A minibinder for holo-[acyl-carrier-protein] synthase

The target was holo-[acyl-carrier-protein] synthase from Fretibacterium.

Target sequence: MIAGIGIDLCRVSRMQRAVGSLRFVERVFRAEEIAYAESKGNERARAASYASAFAAREAFCKASGVPLARVALASGFCLLRKGGVPEIKLSPEIEALFLPGLPRRLWVSLTHDGDYAAAVVVIERL

Starting binder: MTKEEAKRELERINEESGLDESDYQEVLNEINSGDEDDLAELLDVLEEIVKLSERARRRKASQ

Predicted complex (target, then binder):
Amino acid sequence: MIAGIGIDLCRVSRMQRAVGSLRFVERVFRAEEIAYAESKGNERARAASYASAFAAREAFCKASGVPLARVALASGFCLLRKGGVPEIKLSPEIEALFLPGLPRRLWVSLTHDGDYAAAVVVIERL
Amino acid sequence: MTKEEAKRELERINEESGLDESDYQEVLNEINSGDEDDLAELLDVLEEIVKLSERARRRKASQ
Repeated sequence: MIAGIGIDLCRVSRMQRAVGSLRFVERVFRAEEIAYAESKGNERARAASYASAFAAREAFCKASGVPLARVALASGFCLLRKGGVPEIKLSPEIEALFLPGLPRRLWVSLTHDGDYAAAVVVIERL
Repeated sequence: MTKEEAKRELERINEESGLDESDYQEVLNEINSGDEDDLAELLDVLEEIVKLSERARRRKASQ
């Protein structure tokens, strides 16, 4: 059963400006996300990677009802790229907020084109 | 930055950009429980998040 769905867009050019601040990058993104983004060969590709991870946070919040502050100002959300396949990892604190009771599965798909990165998140109640 | 100063800055950001009530409360909780040495960074990062967030801007634009 689908328990929630969320979609979001993040402008790559705005993220490009935001990630010029090391404090912003380190506060919002986890080490795995930073390592993935910084492996890209140019500034635009790095910004697109960060924008995708931010859009995933927004999409997750829309799908789950979790406040954005909990996944963007706290350390409880990480977008992993296992073999290029996106996967959302949540801290126990965030899982407790949105998974009280039955087990759930998160699905995420990403794309970007032009100046926009997009993410869709689906929450499946198992 | 003191906690009182941080709360004033949070109010300014909310008035200029609009935050969902739940986000406002979560930031307020972070200010109240956090280390004063970290508050300026928290609010600087929050302001950047608001600039990126379609949610906050969509709320503002709908007026």

All structures and outcomes described here were predicted by computation, not measured in experiments.

The first round combined L52->V and R57->V in the binder's third helix. L52 lay against target R14, M15, F24 and F54, while R57 sat near the like-charged target R14. Predicted binding was essentially unchanged, and the starting design remained the parent, the best design so far. V52 kept only target M15 and F54, and V57 made no lasting contact. Relief of repulsion may have offset the lost packing.

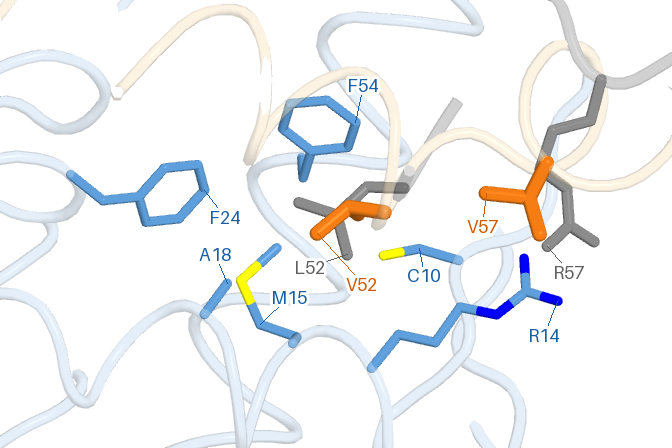
L52->V and R57->V near target R14, M15, F24 and F54, with old side chains gray, new ones orange and target residues blue. Dashes in these pictures mark polar contacts in a single prediction; the description keeps to bonds found in a majority of the models.

Round two made L42->V and V45->L earlier in that helix. Both original residues touched target L73, and V45 also met target F24 and R27. Predicted affinity decreased sharply. L45 kept the same partners, but V42 lost its hold on the target. A shorter reach at 42 or crowding at 45 could have been responsible.

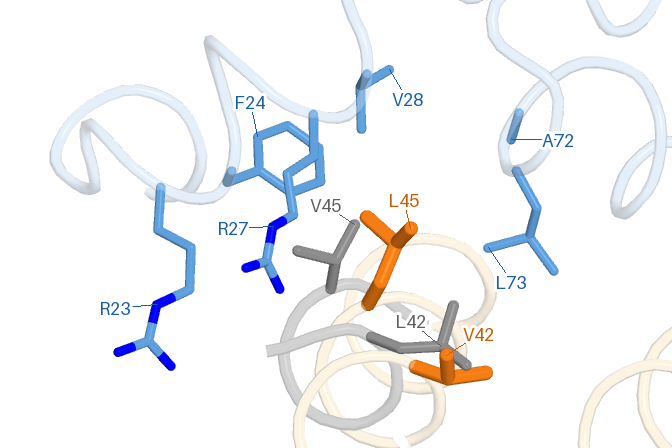
L42->V and V45->L beside target F24, R27 and L73.

In round three, E30->L replaced a second-helix glutamate salt-bridged to target R27, and L42->Y replaced the leucine resting on target L73. The design ranked worse. Y42 still met L73, whereas L30 found no steady partner, so the missing bridge or the bulkier ring may have been costly.

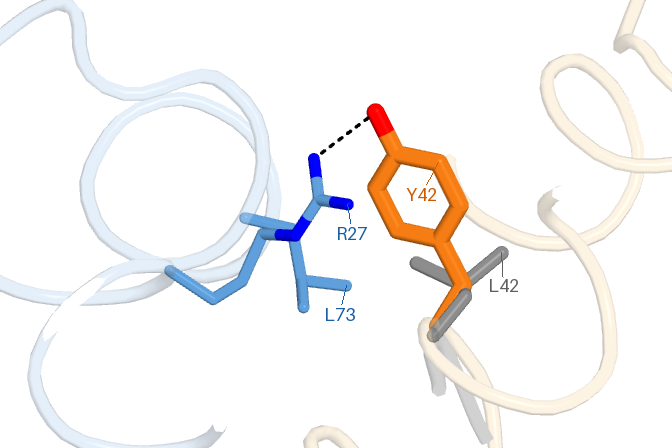
L42->Y beside target R27 and L73.

Round four paired V45->S, at the contact with target F24, R27 and L73, with R58->K, near the positive target K62. Predicted binding was reduced. S45 retained only R27, and K58 had no persistent contact. This parent may have relied on valine's nonpolar packing, although that edit was not isolated.

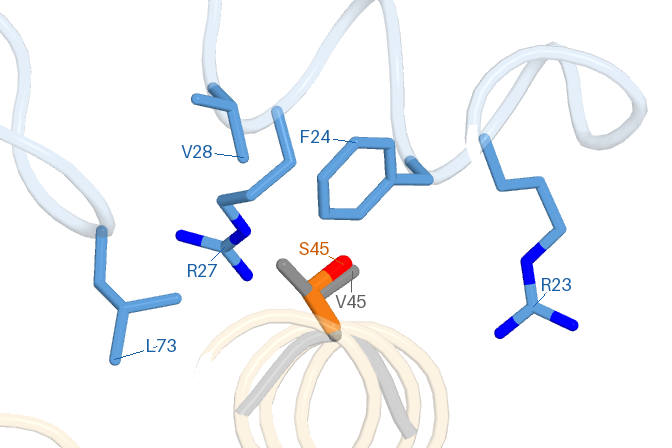
V45->S among target F24, R27 and L73.

Round five tried V45->T at the same site with E48->P, where glutamate leaned on target F24. The pair was predicted to be harmful. T45 held target R27 and L73 but lost F24, which P48 still touched. Proline lacks a backbone hydrogen-bond donor and plausibly strained the helix.

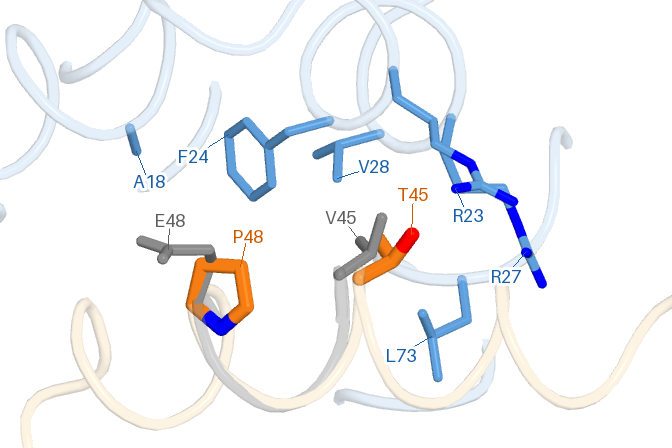
V45->T and E48->P near target F24, R27 and L73.

In round six, E48->R changed that neighbor of target F24 again, and I49->M altered a residue nestled among target V28, F54, A72 and L73. Predicted affinity decreased. R48 reached target S21 as well as F24, while M49 traded target V28 and A72 for L68. Flexible methionine perhaps fitted this hydrophobic patch less well than a branched side chain, and arginine added positive charge near an already basic surface.

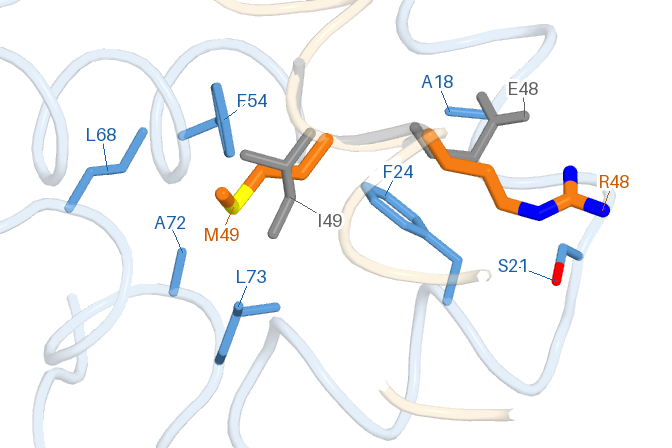
E48->R and I49->M with target S21, F24, F54, L68 and L73.

Round seven introduced E30->W and E41->M, replacing the glutamates that bridged to target R27 and lay against target R23, respectively. Predicted binding barely changed. W30 settled on target L73 and A74, and M41 touched both arginines. The added packing may have roughly repaid the lost salt bridge.

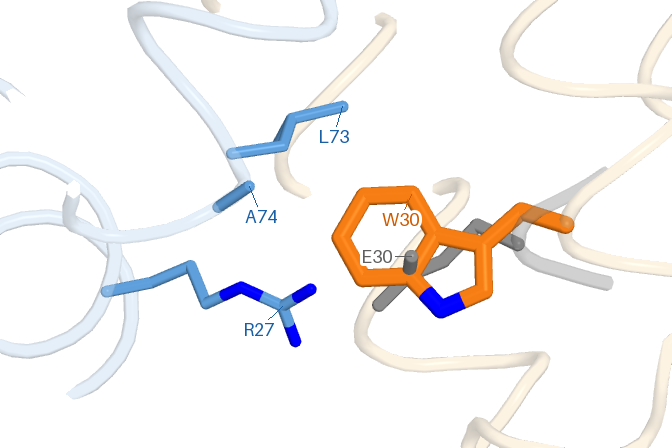
E30->W near target R27, L73 and A74.

Round eight made L52->F and S53->D. The leucine contacted target R14, M15, F24 and F54, and the serine hydrogen-bonded to target E58. The design ranked far worse. F52 gained target C10 and A18 and a backbone hydrogen bond with R14, but lost F24. D53 touched target L68 and put a negative charge beside E58. Exchanging a hydrogen bond for repulsion was a likely cause, though the larger ring could have contributed.

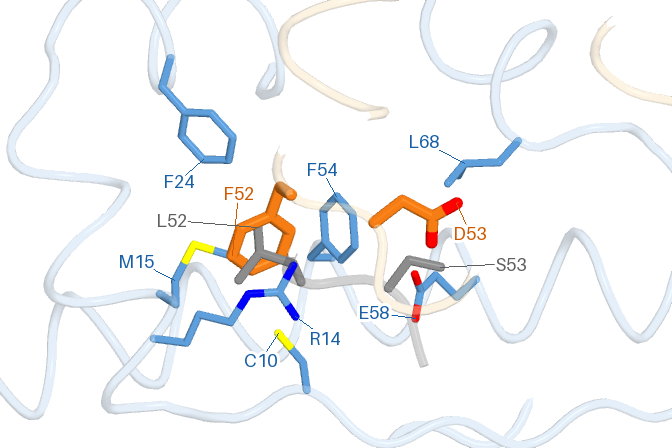
L52->F and S53->D among target C10, R14, F24, E58 and L68.

In round nine, V45->M revisited the contact with target F24, R27 and L73, while R55->F replaced an arginine that only grazed target E58, C61, K62 and L68. Predicted binding was reduced. M45 exchanged L73 for target R23, and F55 rested on K62. The longer methionine may have been poorly shaped for valine's site.

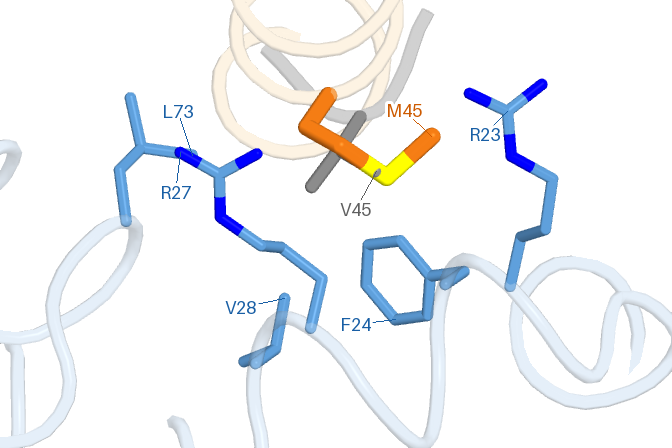
V45->M beside target R23, F24, R27 and L73.

Round ten combined E48->S, next to target F24, with E54->N, whose glutamate bridged to target K62 but also approached the acidic target D8. The edits were predicted to be harmless, without a gain, so the starting design was still the parent. S48 kept F24, and N54 had no stable partner. Attraction and repulsion disappeared together and may have cancelled.

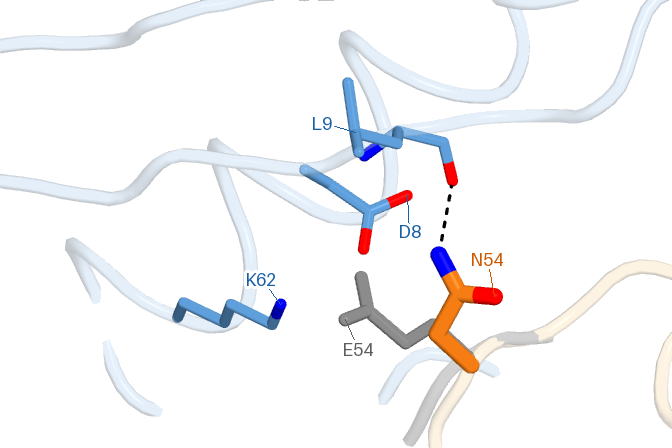
E54->N near target D8, L9 and K62.

Round eleven made E30->Q and E41->D, at the salt bridge to target R27 and the contact with target R23. Predicted affinity increased, and this design became the parent. Q30 hydrogen-bonded to the backbone of target A69, and D41 formed a salt bridge with R23. Target R27 now paired with binder D38 and touched binder L42, although binder E26 lost its bridge to target R70. The neutral amide and shorter acid apparently allowed a better arrangement of polar partners, but neither could be credited alone.

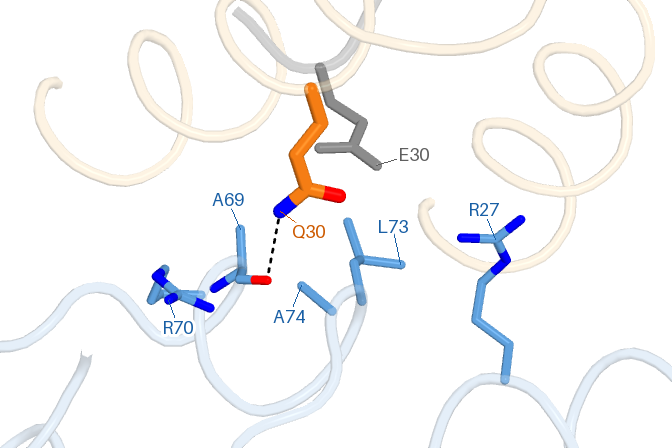
E30->Q with target R27, A69 and R70.

Round twelve introduced E48->I and I49->V. In the new parent, E48 touched target F24, and I49 touched target F54, A72 and L73. Predicted binding improved, and both edits were carried forward. I48 spanned target A18 and F24, while V49 exchanged L73 for F24. Binder L52 also gained A18, and binder V45 gained target R23. Together, the branched side chains probably made a closer nonpolar fit around F24.

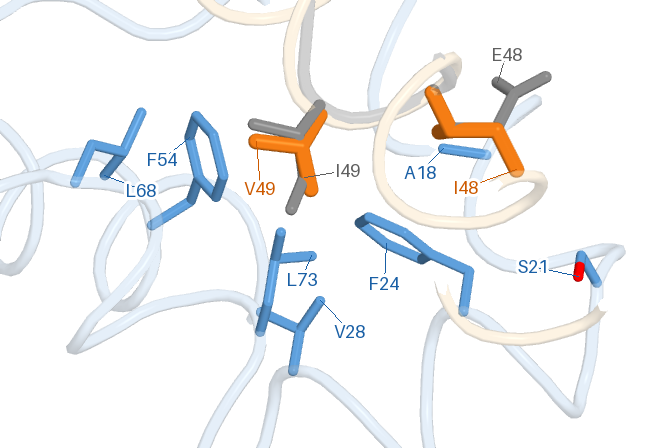
E48->I and I49->V among target A18, F24, F54 and L73.

Round thirteen tested V45->W with the reversal V49->I. V45 lay among target R23, F24, R27 and L73, and V49 against target F24, F54 and A72. Predicted affinity decreased greatly. Both positions lost F24, and W45 also lost R23, although I49 added target L68 and L73. The binder's Q30 hydrogen bond and D38 salt bridge vanished too, suggesting that the extra bulk shifted the wider interface.

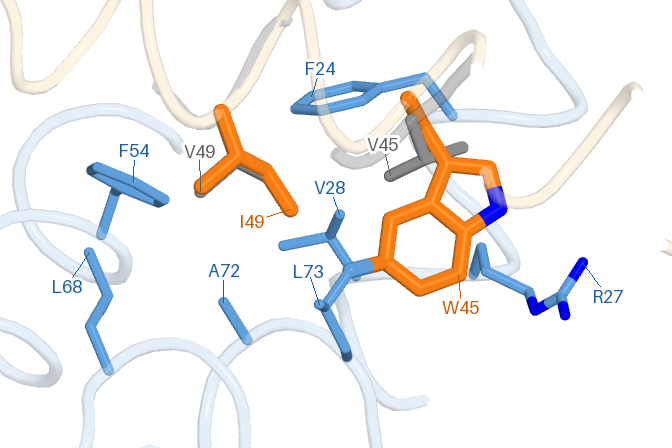
V45->W and V49->I near target F24, R27, F54 and L73.

Round fourteen made D23->T in the second helix and L42->A in the third. D23 hydrogen-bonded to the backbone of target L68 and A69, and L42 lay against target R27 and L73. The variant ranked worse than its parent. Both replacements merely brushed the target. Threonine probably could not reproduce the carboxylate's hydrogen bonds, nor alanine the reach of leucine.

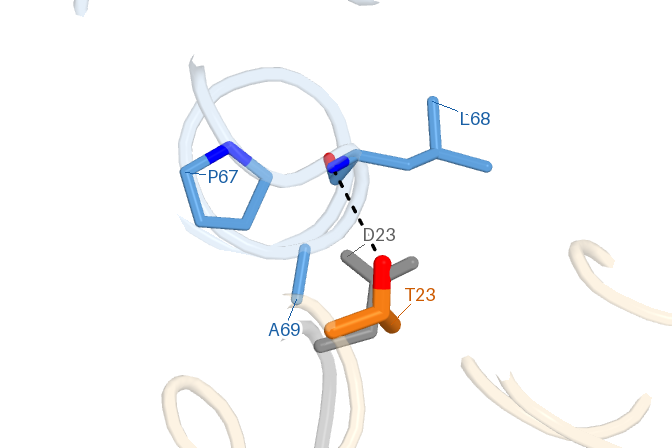
D23->T beside target P67, L68 and A69.

In round fifteen, V45->S altered the contact with target R23, F24, R27 and L73, and K51->E reversed a charge at the fringe of target R14. Predicted binding was about the same, and the parent was kept. Both new residues made only glancing contacts, and binder V49 lost F24. In contrast to round four, serine was tolerated, perhaps because the revised neighbors now carried more of the interface.

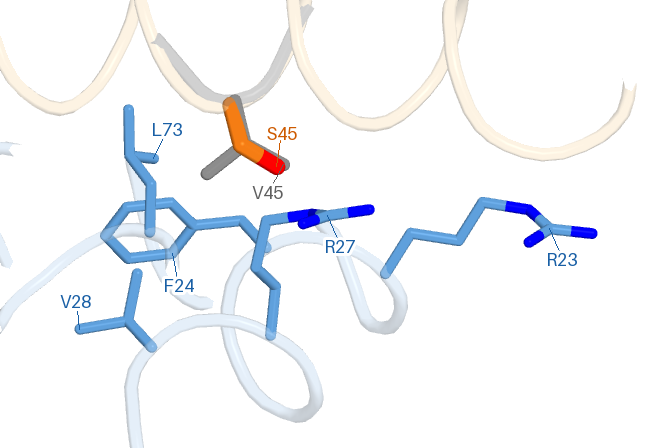
V45->S with target R23, F24, R27 and L73.

Round sixteen paired V45->S, at that same site, with R55->Q, where arginine had no regular target partner. Predicted affinity was effectively unchanged, leaving the parent in place. S45 kept only target R27, and Q55 skimmed target R14. Packing was also lost between binder D23 and target L68, and between binder V49 and target F24. The contacts did not explain why these losses cost so little.

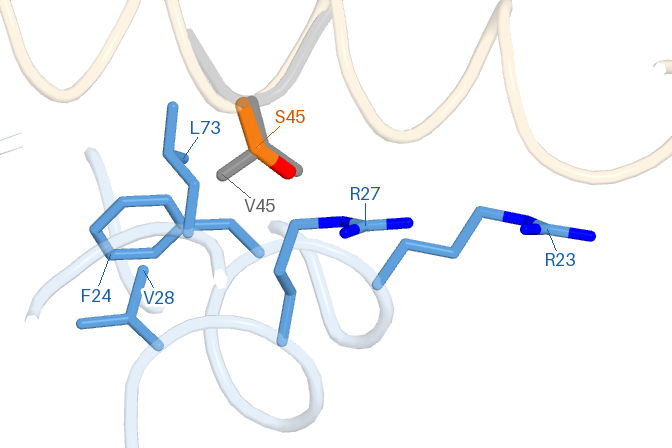
V45->S near target F24, R27, V28 and L73.

The best design overall came from round twelve and carried E30->Q, E41->D, E48->I and I49->V. It ranked far better than the start, and its interface was predicted with confidence.

Final binder: MTKEEAKRELERINEESGLDESDYQEVLNQINSGDEDDLADLLDVLEIVVKLSERARRRKASQ

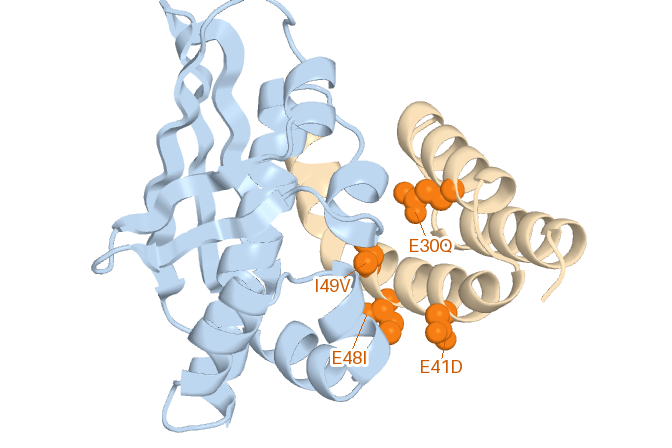
The final complex, with the target pale blue, the binder pale orange and side chains that differ from the start shown as orange spheres.

The predictions favored a binder whose third helix laid moderately sized aliphatic side chains across target A18, F24, F54, A72 and L73. Binder L42, V45, L46, I48, V49 and L52 supplied that surface. Position 45 tolerated serine in the improved parent, but every pair of edits that enlarged it ranked worse, as did every pair that replaced L42.

Around this core, the predictions favored binder D23 and Q30 as hydrogen-bond partners for the target backbone at L68 and A69, and acidic binder D38, D41 and D44 opposite target R27 and R23. Binder S22 and E26 added packing against target P67. Because all edits came in pairs, the features to avoid remained inferences: added bulk at binder positions 45 and 49, proline within the contact helix, loss of the aspartate at 23, and a negative charge at 53 facing target E58.